Interviewer: The target is a NifU-like protein from Bacillota.

Target sequence: MNEHDKHHAEKEVLDSLHGKYSETVIDHAKNPRNLGSLPKSDGFAQSMSAECGDTLSMWVSVQNDTITRATFWTDGCVPTLASGSITTVLAKGRSVQEAKSISKDEIMEALGGLPEVHEHCAEWAAETLNMAIEDYLELARIKRKNLT

Starting binder: DDKEKLEEYLFVFIITGETLIERFKNVDNPEVREEAEELFEKFAEEFLERAKKAKIKEAIKILKEFFRDFKDEFFKIFESN

The predicted pose of the binder on its target:
Amino acid sequence: MNEHDKHHAEKEVLDSLHGKYSETVIDHAKNPRNLGSLPKSDGFAQSMSAECGDTLSMWVSVQNDTITRATFWTDGCVPTLASGSITTVLAKGRSVQEAKSISKDEIMEALGGLPEVHEHCAEWAAETLNMAIEDYLELARIKRKNLT
Amino acid sequence: DDKEKLEEYLFVFIITGETLIERFKNVDNPEVREEAEELFEKFAEEFLERAKKAKIKEAIKILKEFFRDFKDEFFKIFESN
């Protein structure tokens, strides 16, 4: 497939998304924030959707009880990509406990809504972030115990 | 429907590949960037060739396998540099 055909196909898919999703969802799907792994992260989680087998991974870095970096990766559909993206944006700069409180409803509101059949993607992103933070907290508890 | 699913999964594959390449342009080695671009094009071309011969549900499965393999190979390029 030459470059002209690739650009044309991308534009056609993007145009079809405008009929289904909010402008915020489309923005985060076109320009995902914080996409990719985070080597040497402080916390990590990967979850798989029981419904479709898609995966969602999230990484966090923590300094002074604050989420300093949050990244994600997914092989899911558009609403999962957008949910992962905006969740990392919401998490950055929050304290660990504030980031754990990021909810499905907060993600949905930030996205401008999702179709009802895709609302579970926002919940999934919140859960995966919470799991990554729990991973950090467990590792921090182990270090604090000084097991030498 | 399955066609809509395939189109959205394909969109995500294309966007993630392009986004990762763009966001790792700051690697101070043009050969690494070129390697990453060639890897993405190779996977996209191989997917399209196999997908032409497949029904939509099979194409979705193939795409998810390629997407996973691409991610694994791509991260090796940047983690080793």

All structures and outcomes here are computed rather than measured, with each change judged by how a model rates the predicted interface.

What do the binder swaps Phe11Tyr and Phe67Tyr do?

Designer: They are predicted to be harmless, with no gain, so the starting design remains the current lead. In helix 1, Tyr11 keeps much of phenylalanine's hydrophobic contact and hydrogen-bonds to the backbone of target Ala29. In helix 3, Tyr67 stays against target Trp73 and Asp75, adding a hydrogen bond to Trp73. Both sites seem to tolerate a hydroxyl.

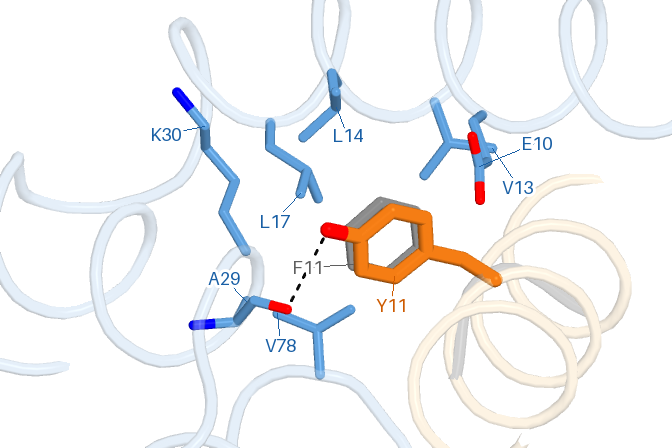
Phe11Tyr near target Val13, Leu14, Ala29 and Val78, with the old side chain gray, the new one orange and target residues blue. Throughout, dashed lines are the polar contacts of just the one model drawn; only those that persist from model to model count as bonds in the text.

Interviewer: And Phe67Asn with Arg68Ile?

Designer: A large predicted loss. The model cannot place this mutant reliably. Arg68 has no consistent partner to lose, so I suspect the removal of the ring beside target Trp73, though the swaps are not separated.

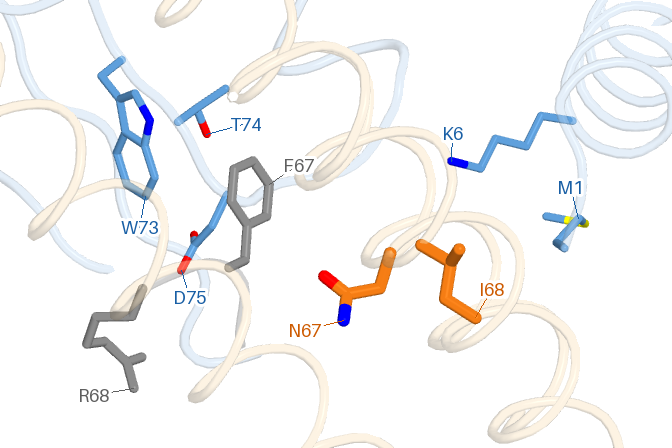
Phe67Asn and Arg68Ile, overlaid on the earlier pose, near target Trp73 and Asp75.

Interviewer: What about Thr19Lys and Arg23Phe, in helix 1?

Designer: That mutant is expected to be a weaker binder. Lys19 keeps threonine's contact with target Leu35 and adds a hydrogen bond to Asn31. But Phe23 loses arginine's hold on target Pro32 and Arg33, and an uncharged ring may suit this loop poorly.

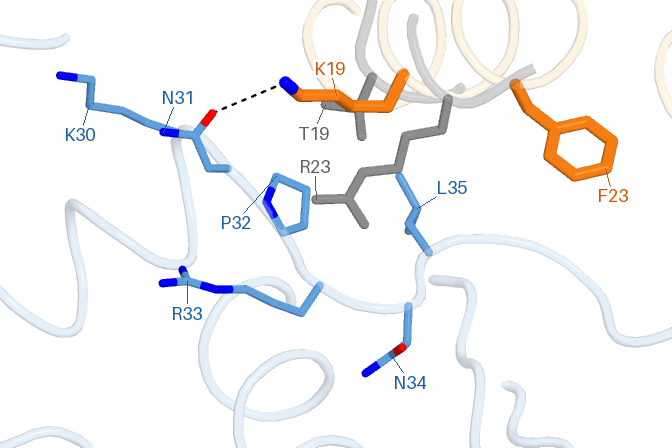
Thr19Lys and Arg23Phe beside target Asn31, Pro32, Arg33 and Leu35.

Interviewer: How do Lys64Leu and Lys71Ile fare, in helix 3?

Designer: They are predicted to be very harmful, leaving the binder's placement uncertain. In the current lead, Lys64 forms a salt bridge with target Asp54 and a hydrogen bond to the Cys52 backbone, and leucine can make neither. Replacing Lys71, which rests on target Trp73, may also contribute.

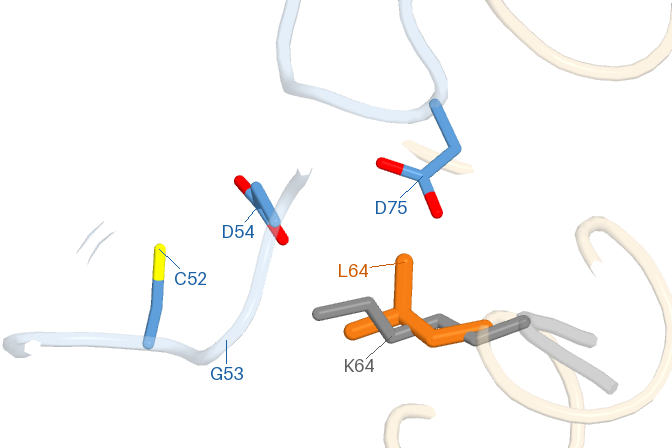
Lys64Leu near target Cys52 and Asp54.

Interviewer: Ile14Met with Phe67Leu?

Designer: Expect a much weaker binder. Position 14 trades target Glu10 for Lys6, while Leu67 still meets target Trp73 and Asp75. Leucine may fit there less well than a flat ring, but the binder's Leu20 also loses target Leu35, so the cause is unclear.

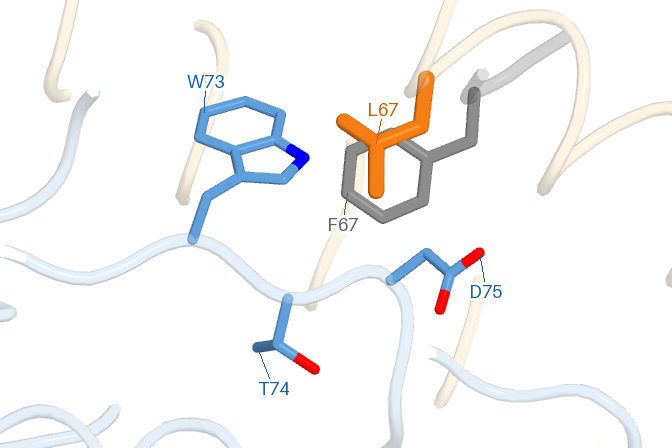
Phe67Leu beside target Trp73 and Asp75.

Interviewer: What comes of Phe24His, in a loop, and Phe66Leu, in helix 3?

Designer: A predicted gain, and this mutant becomes the current lead. Neither position consistently touches the target, before or after. Elsewhere, the binder's Glu8 gains a hydrogen bond to the backbone of target Val78, and Phe11 reaches target Lys30, while Tyr9 and Lys64 lose some packing. Any benefit is probably indirect, perhaps through how the helices settle.

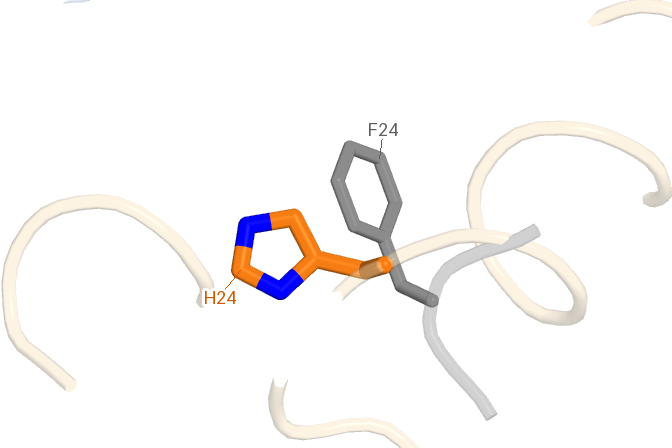
Phe24His, with no target residue close enough to draw.

Interviewer: On that background, what about Lys64Gly and Phe67Tyr?

Designer: The pair is predicted to be harmful. Tyr67 preserves the ring's contacts, but glycine gives up lysine's bonds to target Asp54 and Cys52, and can also loosen a helix. Since Tyr67 is tolerated in the earlier mutant, position 64 is the likelier cause.

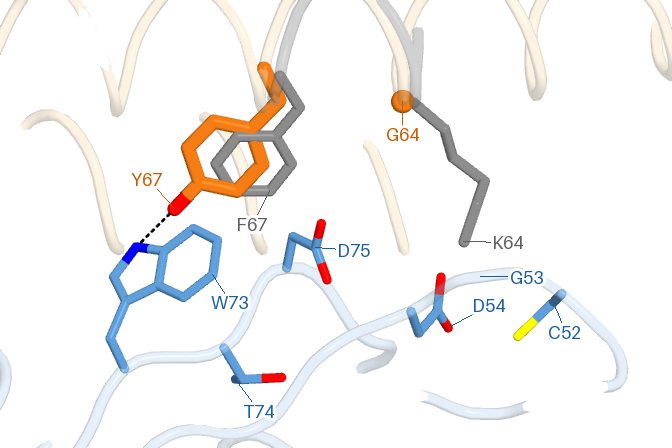
Phe67Tyr and Lys64Gly near target Cys52, Asp54, Trp73 and Asp75.

Interviewer: And Val12Leu with Phe67Gly?

Designer: The predicted loss is large. Val12, in helix 1, nestles against target Gly76, Cys77, Val78 and Leu81, whereas the longer leucine keeps only Cys77 and Val78. Gly67 hardly reaches target Trp73, and the binder's Glu8 loses target Tyr21. Crowding at one site and a gap at the other could both matter.

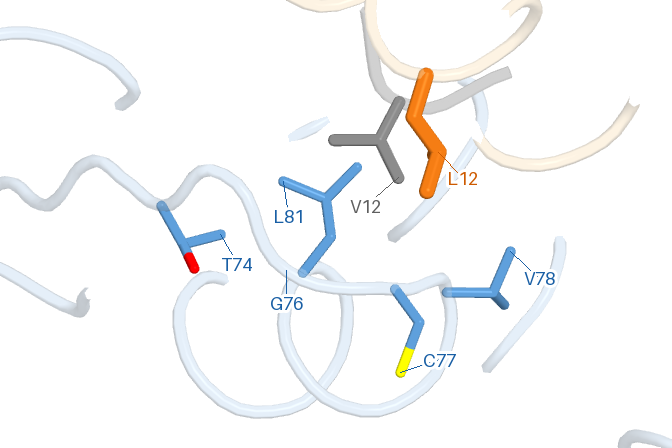
Val12Leu near target Gly76, Cys77, Val78 and Leu81.

Interviewer: What happens with Glu7Asp and Glu18Arg, in helix 1?

Designer: No real change is predicted, and the current lead stays. Asp7 touches target Val13 as glutamate does. Arg18 loses a salt bridge with target Lys6 but also ends a like-charge approach to Glu10, so those effects may cancel.

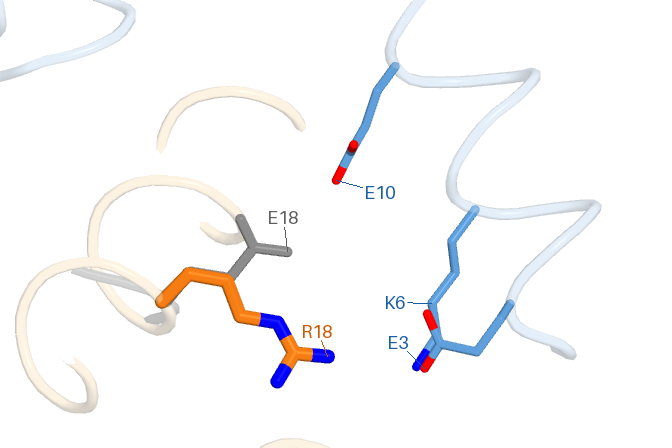
Glu18Arg near target Lys6 and Glu10.

Interviewer: Glu8Leu and Phe11Ile, on the same helix?

Designer: This mutant is expected to be a far weaker binder. Glu8 forms a salt bridge with target Lys20 and hydrogen bonds to Tyr21 and the Val78 backbone, while leucine merely touches Val78. Ile11 keeps target Val13 and Leu14 but loses Leu17, Ala29, Lys30 and Val78. Polar anchoring and hydrophobic coverage shrink together.

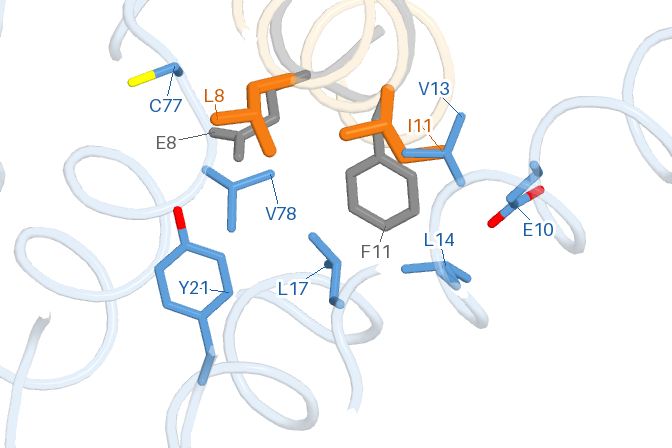
Glu8Leu and Phe11Ile near target Val13, Leu14, Leu17, Tyr21 and Val78.

Interviewer: How about Glu8Val with Thr19Met?

Designer: A heavy predicted loss, with no trustworthy arrangement of the complex. Valine cannot supply glutamate's polar bonds, a plausible cause, although methionine might also disturb threonine's place against target Leu35.

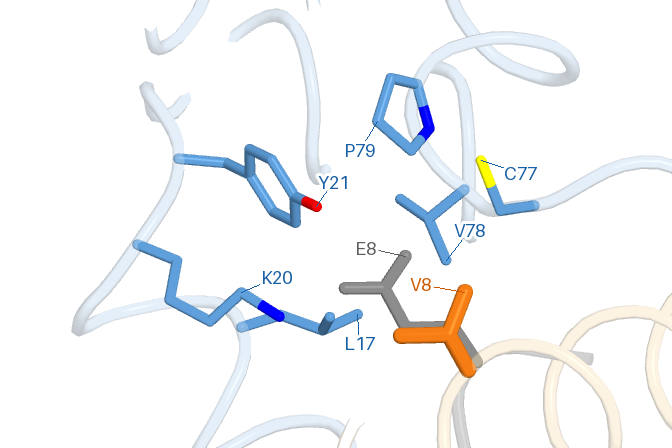
Glu8Val, overlaid on the earlier pose, near target Lys20, Tyr21 and Val78.

Interviewer: And Glu8Phe with Glu18Asp?

Designer: They are predicted to be harmful. Asp18 keeps glutamate's charge partners, which points toward position 8. Phe8 lies against target Val13, Leu17 and Val78, but that hydrophobic contact apparently cannot replace the bonds to Lys20 and Tyr21.

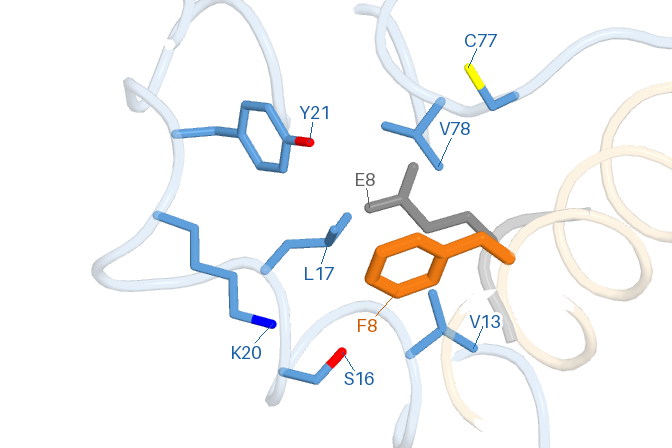
Glu8Phe near target Val13, Leu17, Lys20, Tyr21 and Val78.

Interviewer: What do Arg23Gln and Ala59Ile do?

Designer: They give a predicted loss. Gln23 lacks arginine's positive charge and drops its hydrogen bond to the backbone of target Pro32. Position 59, in helix 3, has no regular target partner either way, though its added bulk could affect the binder's fold.

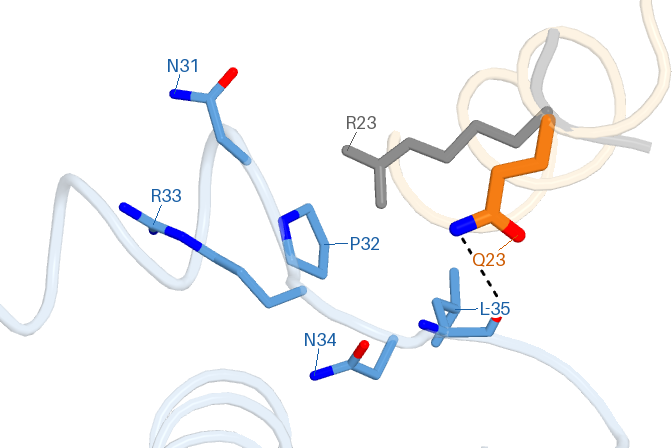
Arg23Gln near target Pro32 and Arg33.

Interviewer: Glu7Asp with Tyr9Trp, both in helix 1?

Designer: A much weaker binder is expected, and the model finds no dependable placement. Asp7 is tolerated in an earlier mutant, so suspicion falls on Trp9. Tyr9 hydrogen-bonds to target Asp54 and sits against Gly76, where a bulkier ring without the hydroxyl may fit badly.

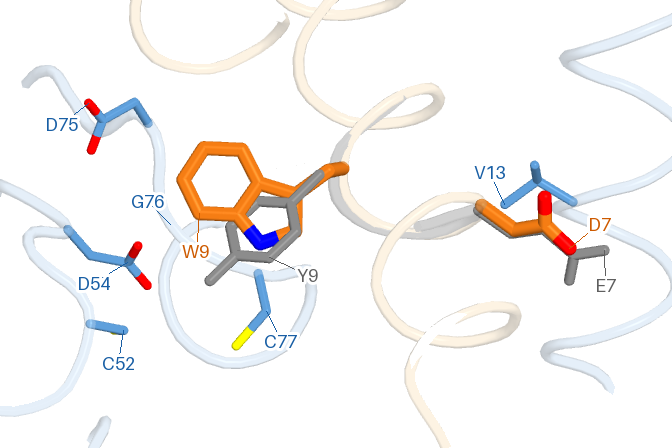
Tyr9Trp and Glu7Asp near target Val13, Asp54 and Gly76.

Interviewer: What about Arg23Leu with Phe67Tyr?

Designer: That combination is predicted to be severely harmful, even though Tyr67 keeps its contacts and adds a hydrogen bond to the backbone of target Thr74. Leu23 loses target Pro32 and only grazes Leu35, which the binder's Leu20 also lets go. Position 23 seems the likelier culprit.

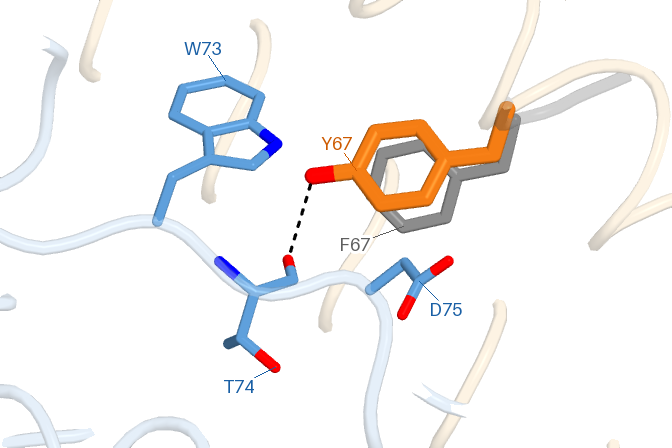
Phe67Tyr beside target Trp73, Thr74 and Asp75.

Interviewer: And Arg23Lys with Glu79Ile?

Designer: This pair is predicted to be harmless but no better, so it is not kept. Ile79, in helix 3, gives up only a faint contact with target Ser37. Lys23 loses the hydrogen bond to target Pro32, so that bond alone cannot explain the other outcomes at this position. Positive charge may matter more, or new bonds from the binder's Arg68 to target Gly53 and Asp75 may compensate.

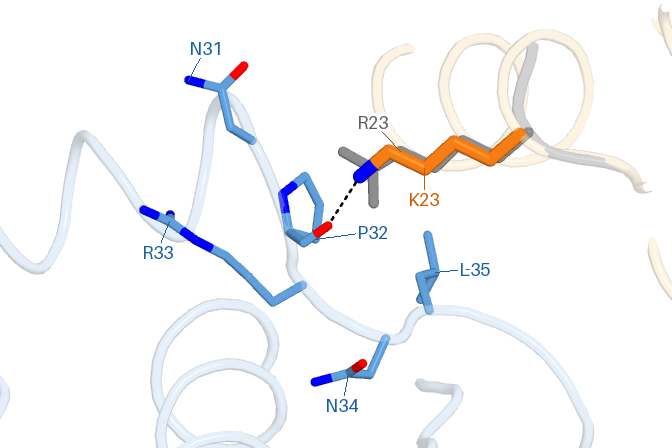
Arg23Lys near target Pro32 and Arg33.

Interviewer: How do Glu7Pro and Glu79Arg fare?

Designer: The mutant is expected to be a weaker binder. Pro7 only brushes target Val13, and Arg79 loses the faint contact with Ser37. Proline can distort a helix, which might explain why neighboring Glu8 loses its bond to target Val78. The binder's Phe75 also leaves target Trp73.

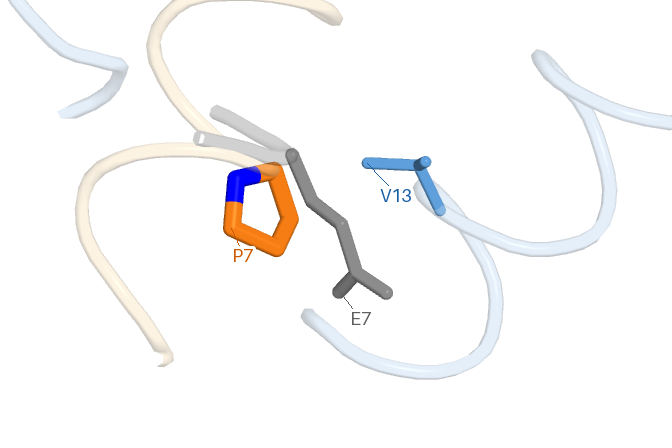
Glu7Pro beside target Val13.

Interviewer: What about Glu4Lys, in helix 1, with Phe67His?

Designer: A large predicted gain, making this the current lead. Lys4 gives up a marginal contact with target Lys20, and His67 keeps a flat, now more polar, ring against target Trp73 and Asp75. The binder's Arg68 bonds to target Asp75 and the Gly53 backbone, but it does that in the Arg23Lys mutant without a gain. The contacts do not fully explain the result, and neither swap can take sole credit.

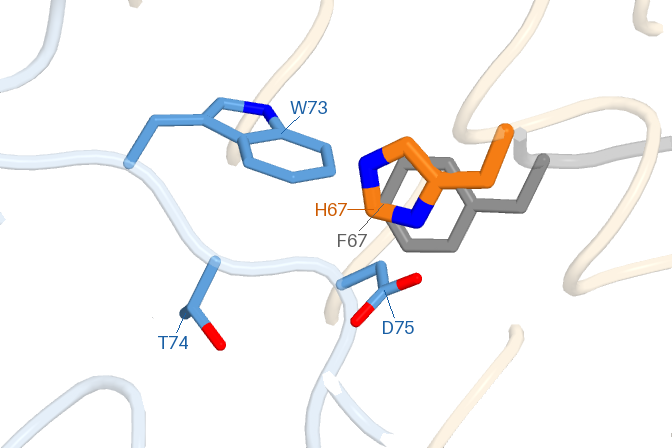
Phe67His beside target Trp73 and Asp75.

Interviewer: Which design comes out best overall?

Designer: That last mutant, carrying Glu4Lys, Phe24His, Phe66Leu and Phe67His. It is expected to be a much stronger binder than the start, with a confidently modelled interface.

Final binder: DDKKKLEEYLFVFIITGETLIERHKNVDNPEVREEAEELFEKFAEEFLERAKKAKIKEAIKILKELHRDFKDEFFKIFESN

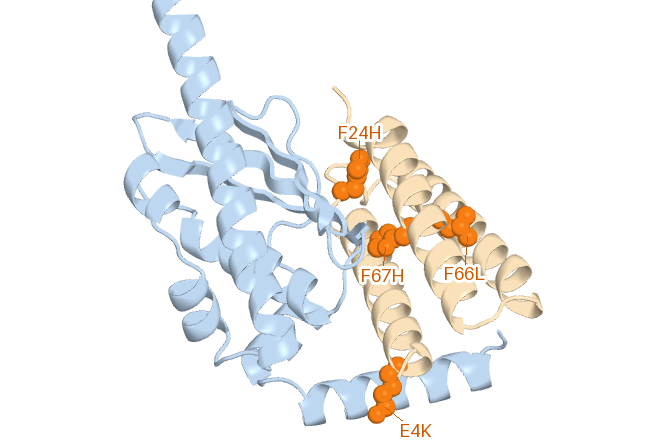
The final complex, with the target pale blue, the binder pale orange and side chains that differ from the start as orange spheres.

Interviewer: So what does this target want from a binder?

Designer: Every mutant pairs two swaps, so these preferences are inferences. In helix 1, the predictions favor glutamate at 8 for target Lys20 and Tyr21, tyrosine at 9 for Asp54, an aromatic ring at 11 for the patch around Val13 and Leu14, and compact valine at 12 beside Gly76 and Leu81. Position 23 seems to suit arginine or lysine.

In helix 3, they favor lysine at 64 for target Asp54 and a flat ring at 67 against Trp73 and Asp75, with histidine in the best design. That design also retains Arg68 for target Asp75, and Lys71 and Phe75 against Trp73.

They argue against hydrophobic replacements at 8, uncharged ones at 23 or 64, extra bulk at 9 or 12, proline at 7, and removing the rings at 11 or 67.